The binder, a nanobody, covers a mostly helical face of pyruvate formate-lyase 1-activating enzyme from Pseudomonadota, where small and aliphatic side chains lie among lysines and adjoining loops. All structures and binding outcomes here come from a model's predictions, and none has been measured.

Target sequence: MLHDASICSQCDKCLDVCPINANPKVTQYSVDDVLALVRKNKPFLNGITVSGGEATTQLKFIIALFTAIKADKTLHDLTCFIDSNGHLPEAAWKSVLPVTDGVMLDIKAFDRALHVKLTGRSNERVLASARQLFEAGKLHELRYLLIPERTDGQQELKQLFEFVRELDVDLKLRLNAFQHHGVKGGALKWPTMKKADVERIAQDLKARGLKNVVTPSVYI

Starting nanobody: QVQLVESGGGVVQTGDSLMLSCTVSGHIRNIKFAGWFRQTPRKQREFVAAIESVLGFLIYGNSVKGRFTVSRDNAKNMVYLRMNSLKPEDTAVYFCAVLVGRRPPGGIQKSKFYWGQGTQVTVSS

This is the structural model for those sequences.
Amino acid sequence: MLHDASICSQCDKCLDVCPINANPKVTQYSVDDVLALVRKNKPFLNGITVSGGEATTQLKFIIALFTAIKADKTLHDLTCFIDSNGHLPEAAWKSVLPVTDGVMLDIKAFDRALHVKLTGRSNERVLASARQLFEAGKLHELRYLLIPERTDGQQELKQLFEFVRELDVDLKLRLNAFQHHGVKGGALKWPTMKKADVERIAQDLKARGLKNVVTPSVYI
Amino acid sequence: QVQLVESGGGVVQTGDSLMLSCTVSGHIRNIKFAGWFRQTPRKQREFVAAIESVLGFLIYGNSVKGRFTVSRDNAKNMVYLRMNSLKPEDTAVYFCAVLVGRRPPGGIQKSKFYWGQGTQVTVSS
């Protein structure tokens, strides 16, 4: 069984462009193993974040872990977040959200063809997840990676704007900048995203009415 | 609002089997999770096994997987834990628990646990 769980201190200083499709190397963590780590670090934590990969095989682990946290007298104040690529089916969300405080949702592209080009999959399920999570009051933030000449085009950004506005102009939209750190393969040849360009895009989105656009504080 | 009553605990020998039962009564709508936890003196409450209600997942703690089986009779509102190949380490007070989803209007969903009184299981070496 493959588990890819992370423990979050809610420190907002990381610009990590990964882990979609985390390494399938088997590292076996039990719920009790993770709870021991959480208890050891409790004085420094506001919550935990677990990466909910696309596979429902991790869903049982997430439910068990968050249930155990919510049931624990000393841990139940910790927030339980899922970091998701949005490919979970509707019923899977219904099963895990009762024990989840919020979801950070990565959307790779709003244009369907671009999403397929970047990920190999359509974005239909991902966009439906965003709406389902928003309606449940569990969409903590949308995360969007700006990649020069790929996800920063006028038509793509128009679709991003329209989607976020349709949900809620107050929805937190976190813009991340493509950098080479942690990148492998052909994407190492892609240009990095400049601070000035991210800030210009954020300013334009705000000028058009989005009220909660967040940019990186650190670009390297 | 939700009442849980466990039965079936007792003293058994290493290698024995035992079955715990839990009667769930009261306001039993919107149960998201039904299952079992256990507690030993000086240790924190440990997850044992549960049934998740939407997809029907059976979820087990690592120390009991392969030995314990959780099951449910929805018509009788009963939750069961069959414990096979018992070890002295399984000695604990076993609590039945349900997680009930509550929705505040327009707000973040909160979930609340309801617990039984617990039943003692003692495994002699």

Residues are numbered sequentially along each chain, without an antibody numbering scheme. Each step mutates the working design, initially the starting nanobody, and is compared with it.

The first step, L58F+L99F, makes binding less likely by the model. Binder L58 in CDR2 only grazes target K60, and binder L99 in CDR3 only grazes target V99. With both turned aromatic, no reliable pose emerges. Those light contacts do not explain the loss, and the pair is dropped.

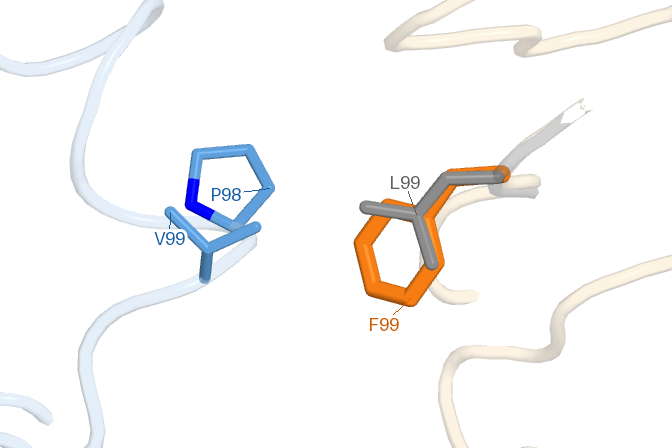
L99F beside target P98 and V99, with the old side chain gray, the new one orange and target residues blue. Here and below, any dashes link polar atoms that lie close in one sampled model; the text goes by what most predictions agree on, which may be fewer bonds.

F33M+L99E also lowers the predicted chance of binding and is set aside. Binder F33 in CDR1 lightly touches target T67, and the variant cannot be placed with confidence. A glutamate near nonpolar target V99 may be costly, but the loss of the ring at 33 could matter too.

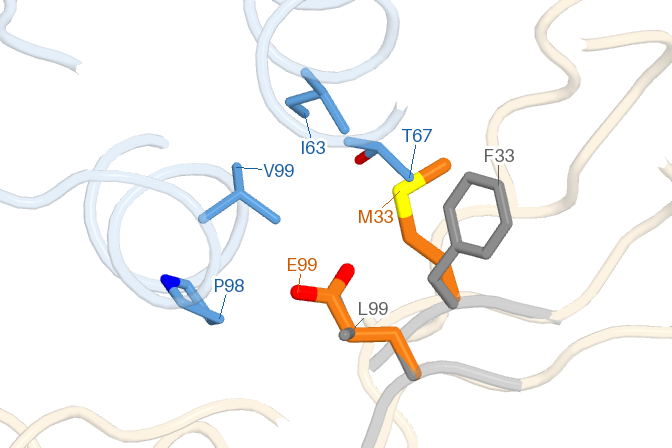
F33M+L99E laid onto the earlier pose, with target I63, T67, P98 and V99.

With E52N+F113M, the model again rates binding less likely. Binder E52 in CDR2 rests on target S95, while F113 in CDR3 spans target T67, K70 and A71. Removing the charge from one and the ring from the other leaves the pose uncertain, and neither mutation is kept.

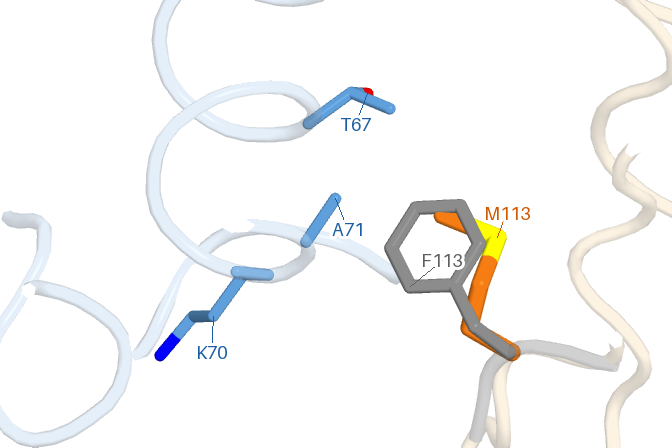
F113M laid onto the earlier pose, with target T67, K70 and A71.

I59V+F113L is less likely to bind, by the model, so the working design stands. Binder I59 in CDR2 lies against target I63 and A64. Shrinking both it and F113 plausibly thins the packing along that helix, though there is no dependable pose to check.

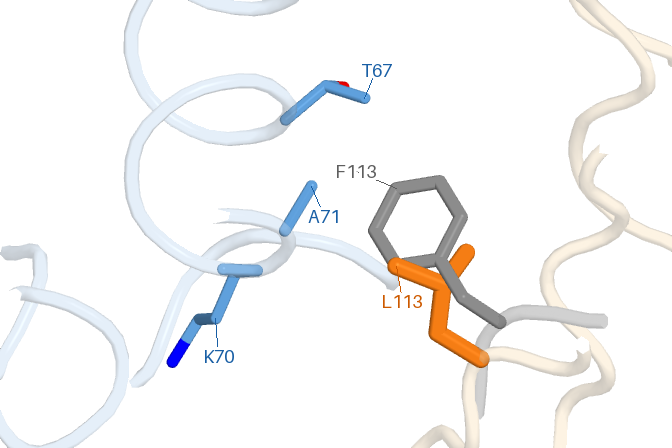
F113L beside target T67, K70 and A71.

F57L+I108G makes predicted binding far more likely and becomes the working design. In CDR2, leucine 57 packs on target L59 and K60 as the phenylalanine did. In CDR3, I108 brushed target G137, whereas the glycine has no lasting contact. Binder L58 gains a backbone hydrogen bond to target K60, and binder I59 now packs on that lysine too. CDR2 seems to settle more closely, although either mutation could be responsible.

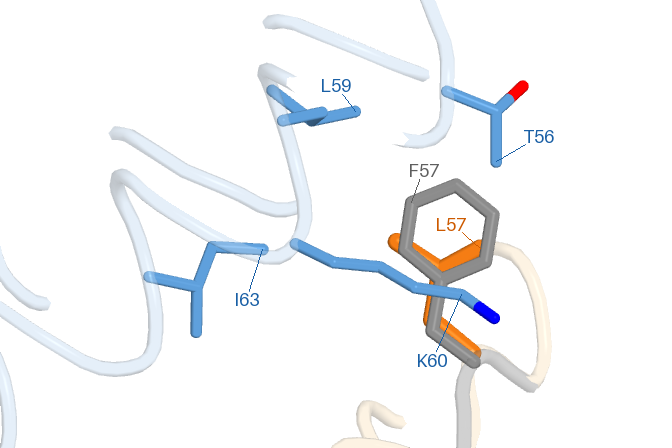
F57L among target T56, L59, K60 and I63.

After K32R+F113L, the modelled likelihood of binding falls sharply, and the pair is discarded. Arginine at CDR1 position 32 stays against target P98, like the lysine. Leucine 113 holds target A71 but gives up T67 and K70, and binder I59 loses target A64. Reduced coverage of this helix may contribute.

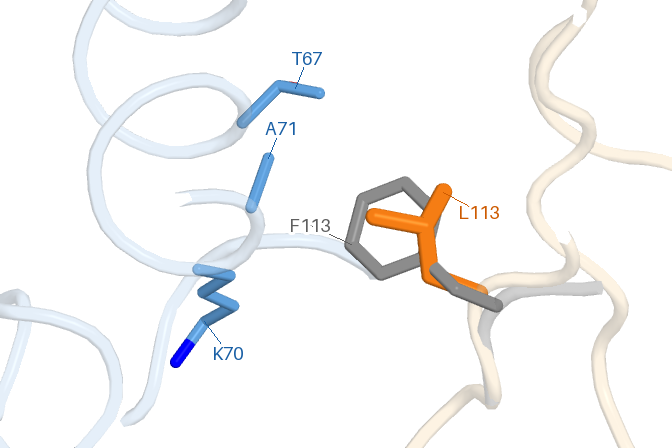
F113L with target T67, K70 and A71.

V54W+L57F is far less likely to bind in the model and is not kept. Binder V54 in CDR2 sits against target A91, K94 and S95, and the variant has no trustworthy pose. Tryptophan may be too large there, but restoring phenylalanine 57 also undoes part of the earlier successful pair.

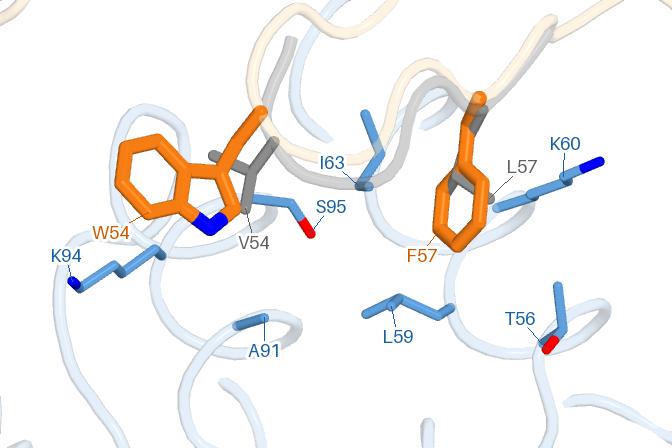
V54W+L57F with target L59, K60, A91, K94 and S95.

The model finds F33I+F113L more likely to bind, and both mutations carry forward. Binder F33 packed on target V99, while isoleucine only skims target I63, T67 and V99. Leucine 113 again retains just target A71. Elsewhere, binder framework F37 reaches target A68, binder E52 reaches target I63, and binder Q109 forms a backbone-to-backbone hydrogen bond with target A136. The smaller side chains may let the nanobody reseat itself. Since F113L also appears in losing pairs, its value seems to depend on its surroundings.

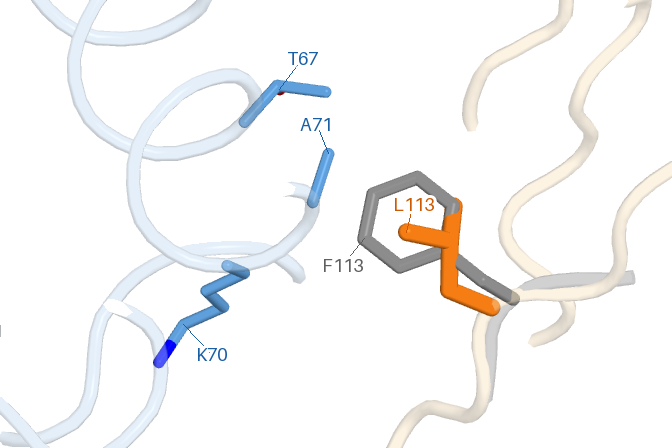
F113L next to target T67, K70 and A71.

I33L+L57W leaves the predicted chance of binding about the same, so the working design stays. Leucine 33 packs more fully on target I63 and T67, and tryptophan 57 extends from target K60 to T56, L59 and I63. However, binder E52 loses target I63 and binder L55 loses target S95, so the gains and losses may cancel.

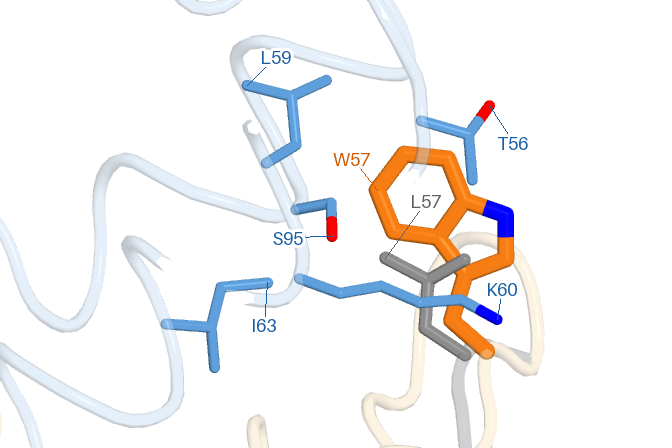
L57W among target T56, L59, K60, I63 and S95.

K32R+P104G likewise makes no real difference to predicted binding and is not adopted. Arginine 32 keeps target P98 and adds a hydrogen bond to the backbone of target K94. CDR3 position 104 has no persistent contact as either proline or glycine. Arginine can evidently be accommodated in this setting, but the added bond brings the pair no net gain.

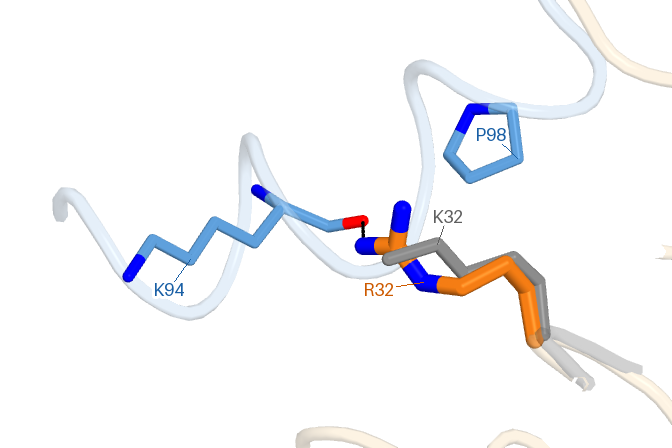
K32R beside target K94 and P98.

With E52L+S111L, binding becomes far less likely by the model, and the pair is rejected. Binder E52 packed on target I63 and S95, and S111 in CDR3 lay against target P98, hydrogen bonding to its backbone. A leucine side chain cannot make that bond, which may be one reason the model finds no convincing pose.

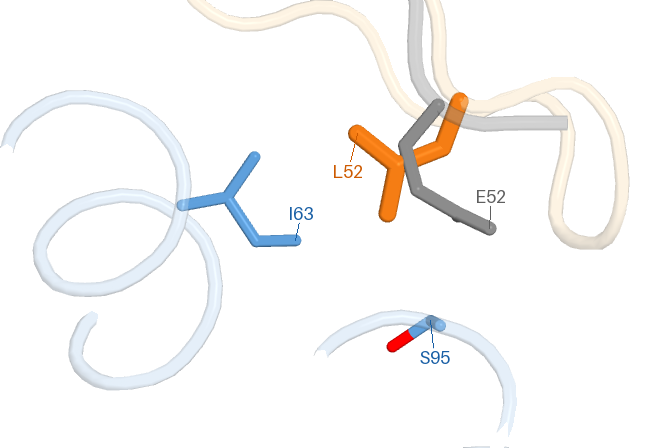
E52L laid onto the earlier pose, with target I63 and S95.

I33L+L113V reduces the modelled chance of binding, leaving the working design unchanged. Leucine 33 again packs on target I63 and T67, and binder E52 again loses I63. Valine 113 no longer holds target A71. Because I33L was part of a neutral pair, the valine, probably too short, is the likelier cause.

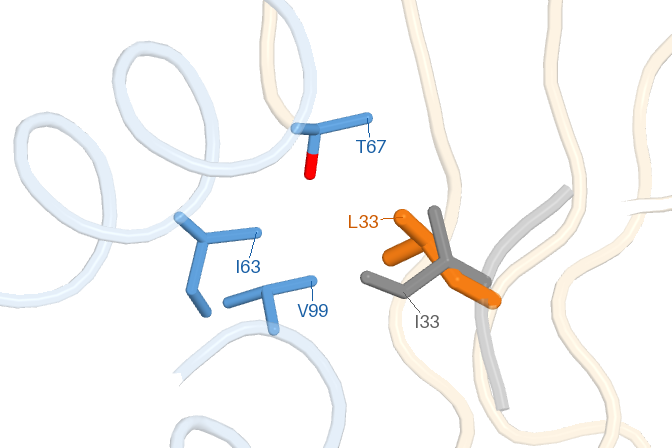
I33L beside target I63, T67 and V99.

The model rates L57E+G108Y far less likely to bind, and it is dropped. Binder L57 packed on target K60, while G108 lightly touched target E135, A136 and G137. No firm pose remains. Glutamate may be a poor substitute for nonpolar packing even beside a lysine, and tyrosine may crowd the spot the glycine occupied.

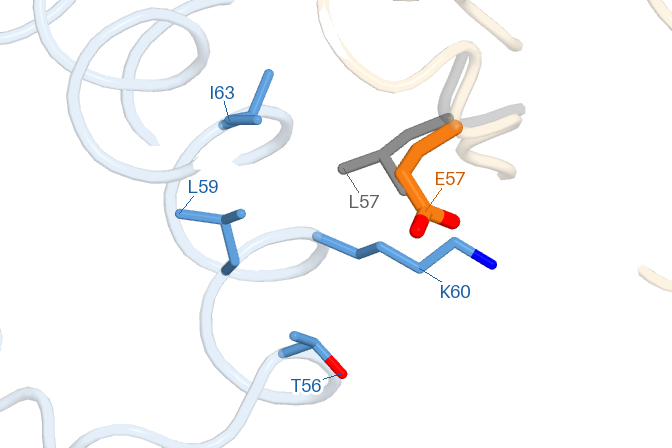
L57E among target T56, L59, K60 and I63.

L58E+L99I is more likely to bind, by the model, and becomes the working design. Glutamate 58 keeps the backbone hydrogen bond to target K60. Its charge may suit the lysine, though no salt bridge appears. Binder L99 packed on target P98, whereas isoleucine lightly touches target T67, P98 and V99. Binder I33 now packs on target V99 and binder L57 on target L59, while binder E52 loses target I63. The benefit may come from these neighbouring adjustments, and neither mutation can be credited alone.

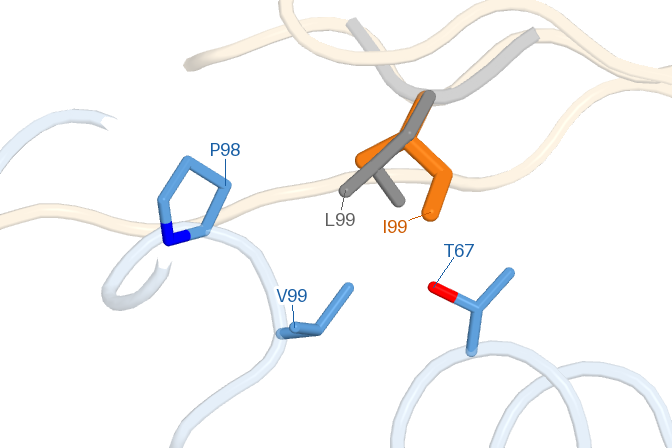
L99I beside target T67, P98 and V99.

I59L+S111D makes binding much less likely in the model and is not retained. Leucine 59 covers target K60, I63 and A64 as isoleucine did. Aspartate 111 stays on target P98 but loses the hydrogen bond, plausibly because a carboxylate cannot donate to a backbone carbonyl. Binder E58 also loses its bond to target K60, and binder Q109 its packing on target A136.

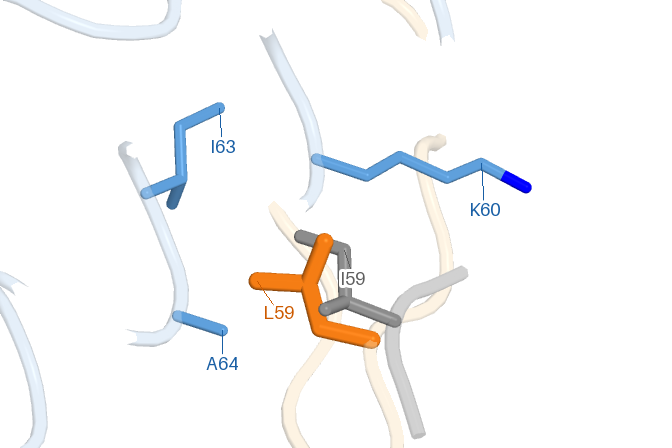
I59L against target K60, I63 and A64.

The best design overall carries F33I+F57L+L58E+L99I+I108G+F113L. It has a confidently modelled interface and is predicted to be far more likely to bind than the start.

Final nanobody: QVQLVESGGGVVQTGDSLMLSCTVSGHIRNIKIAGWFRQTPRKQREFVAAIESVLGLEIYGNSVKGRFTVSRDNAKNMVYLRMNSLKPEDTAVYFCAVIVGRRPPGGGQKSKLYWGQGTQVTVSS

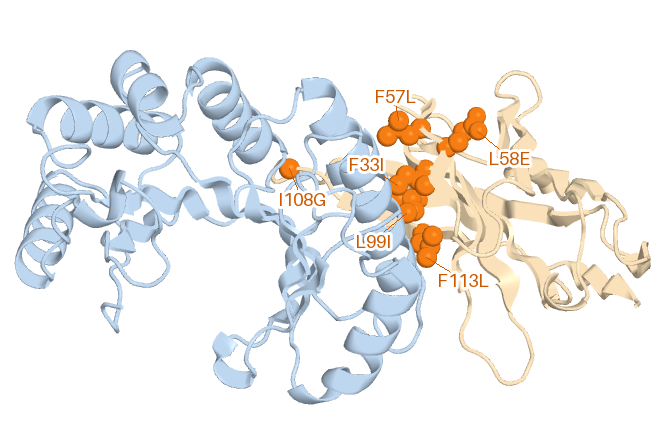
The final complex, with the target pale blue, the binder pale orange and side chains that differ from the start as orange spheres.

The predictions favor nonpolar packing along the target helix from L59 to A71, supplied by binder L57, I59 and L113 together with framework F37, F47 and W115. Binder V54 and L55 cover the target patch around A91 and S95, with E52 alongside, while binder K32 and I33 meet target P98 and V99. Medium aliphatic side chains suit binder positions 33, 57, 99 and 113 in combination. Serine at 111 bonds to the backbone of target P98, and backbone hydrogen bonds tie binder E58 to target K60 and binder Q109 to target A136.

With the caution that every mutation was tested in a pair, the predictions favor avoiding bulky aromatics at binder 54 and 108, glutamate at 57 and 99, a side chain as short as valine at 113, and the loss of E52 or S111. Extra contact alone does not reliably improve predicted binding, so each mutation should also be judged by what its neighbours gain or lose.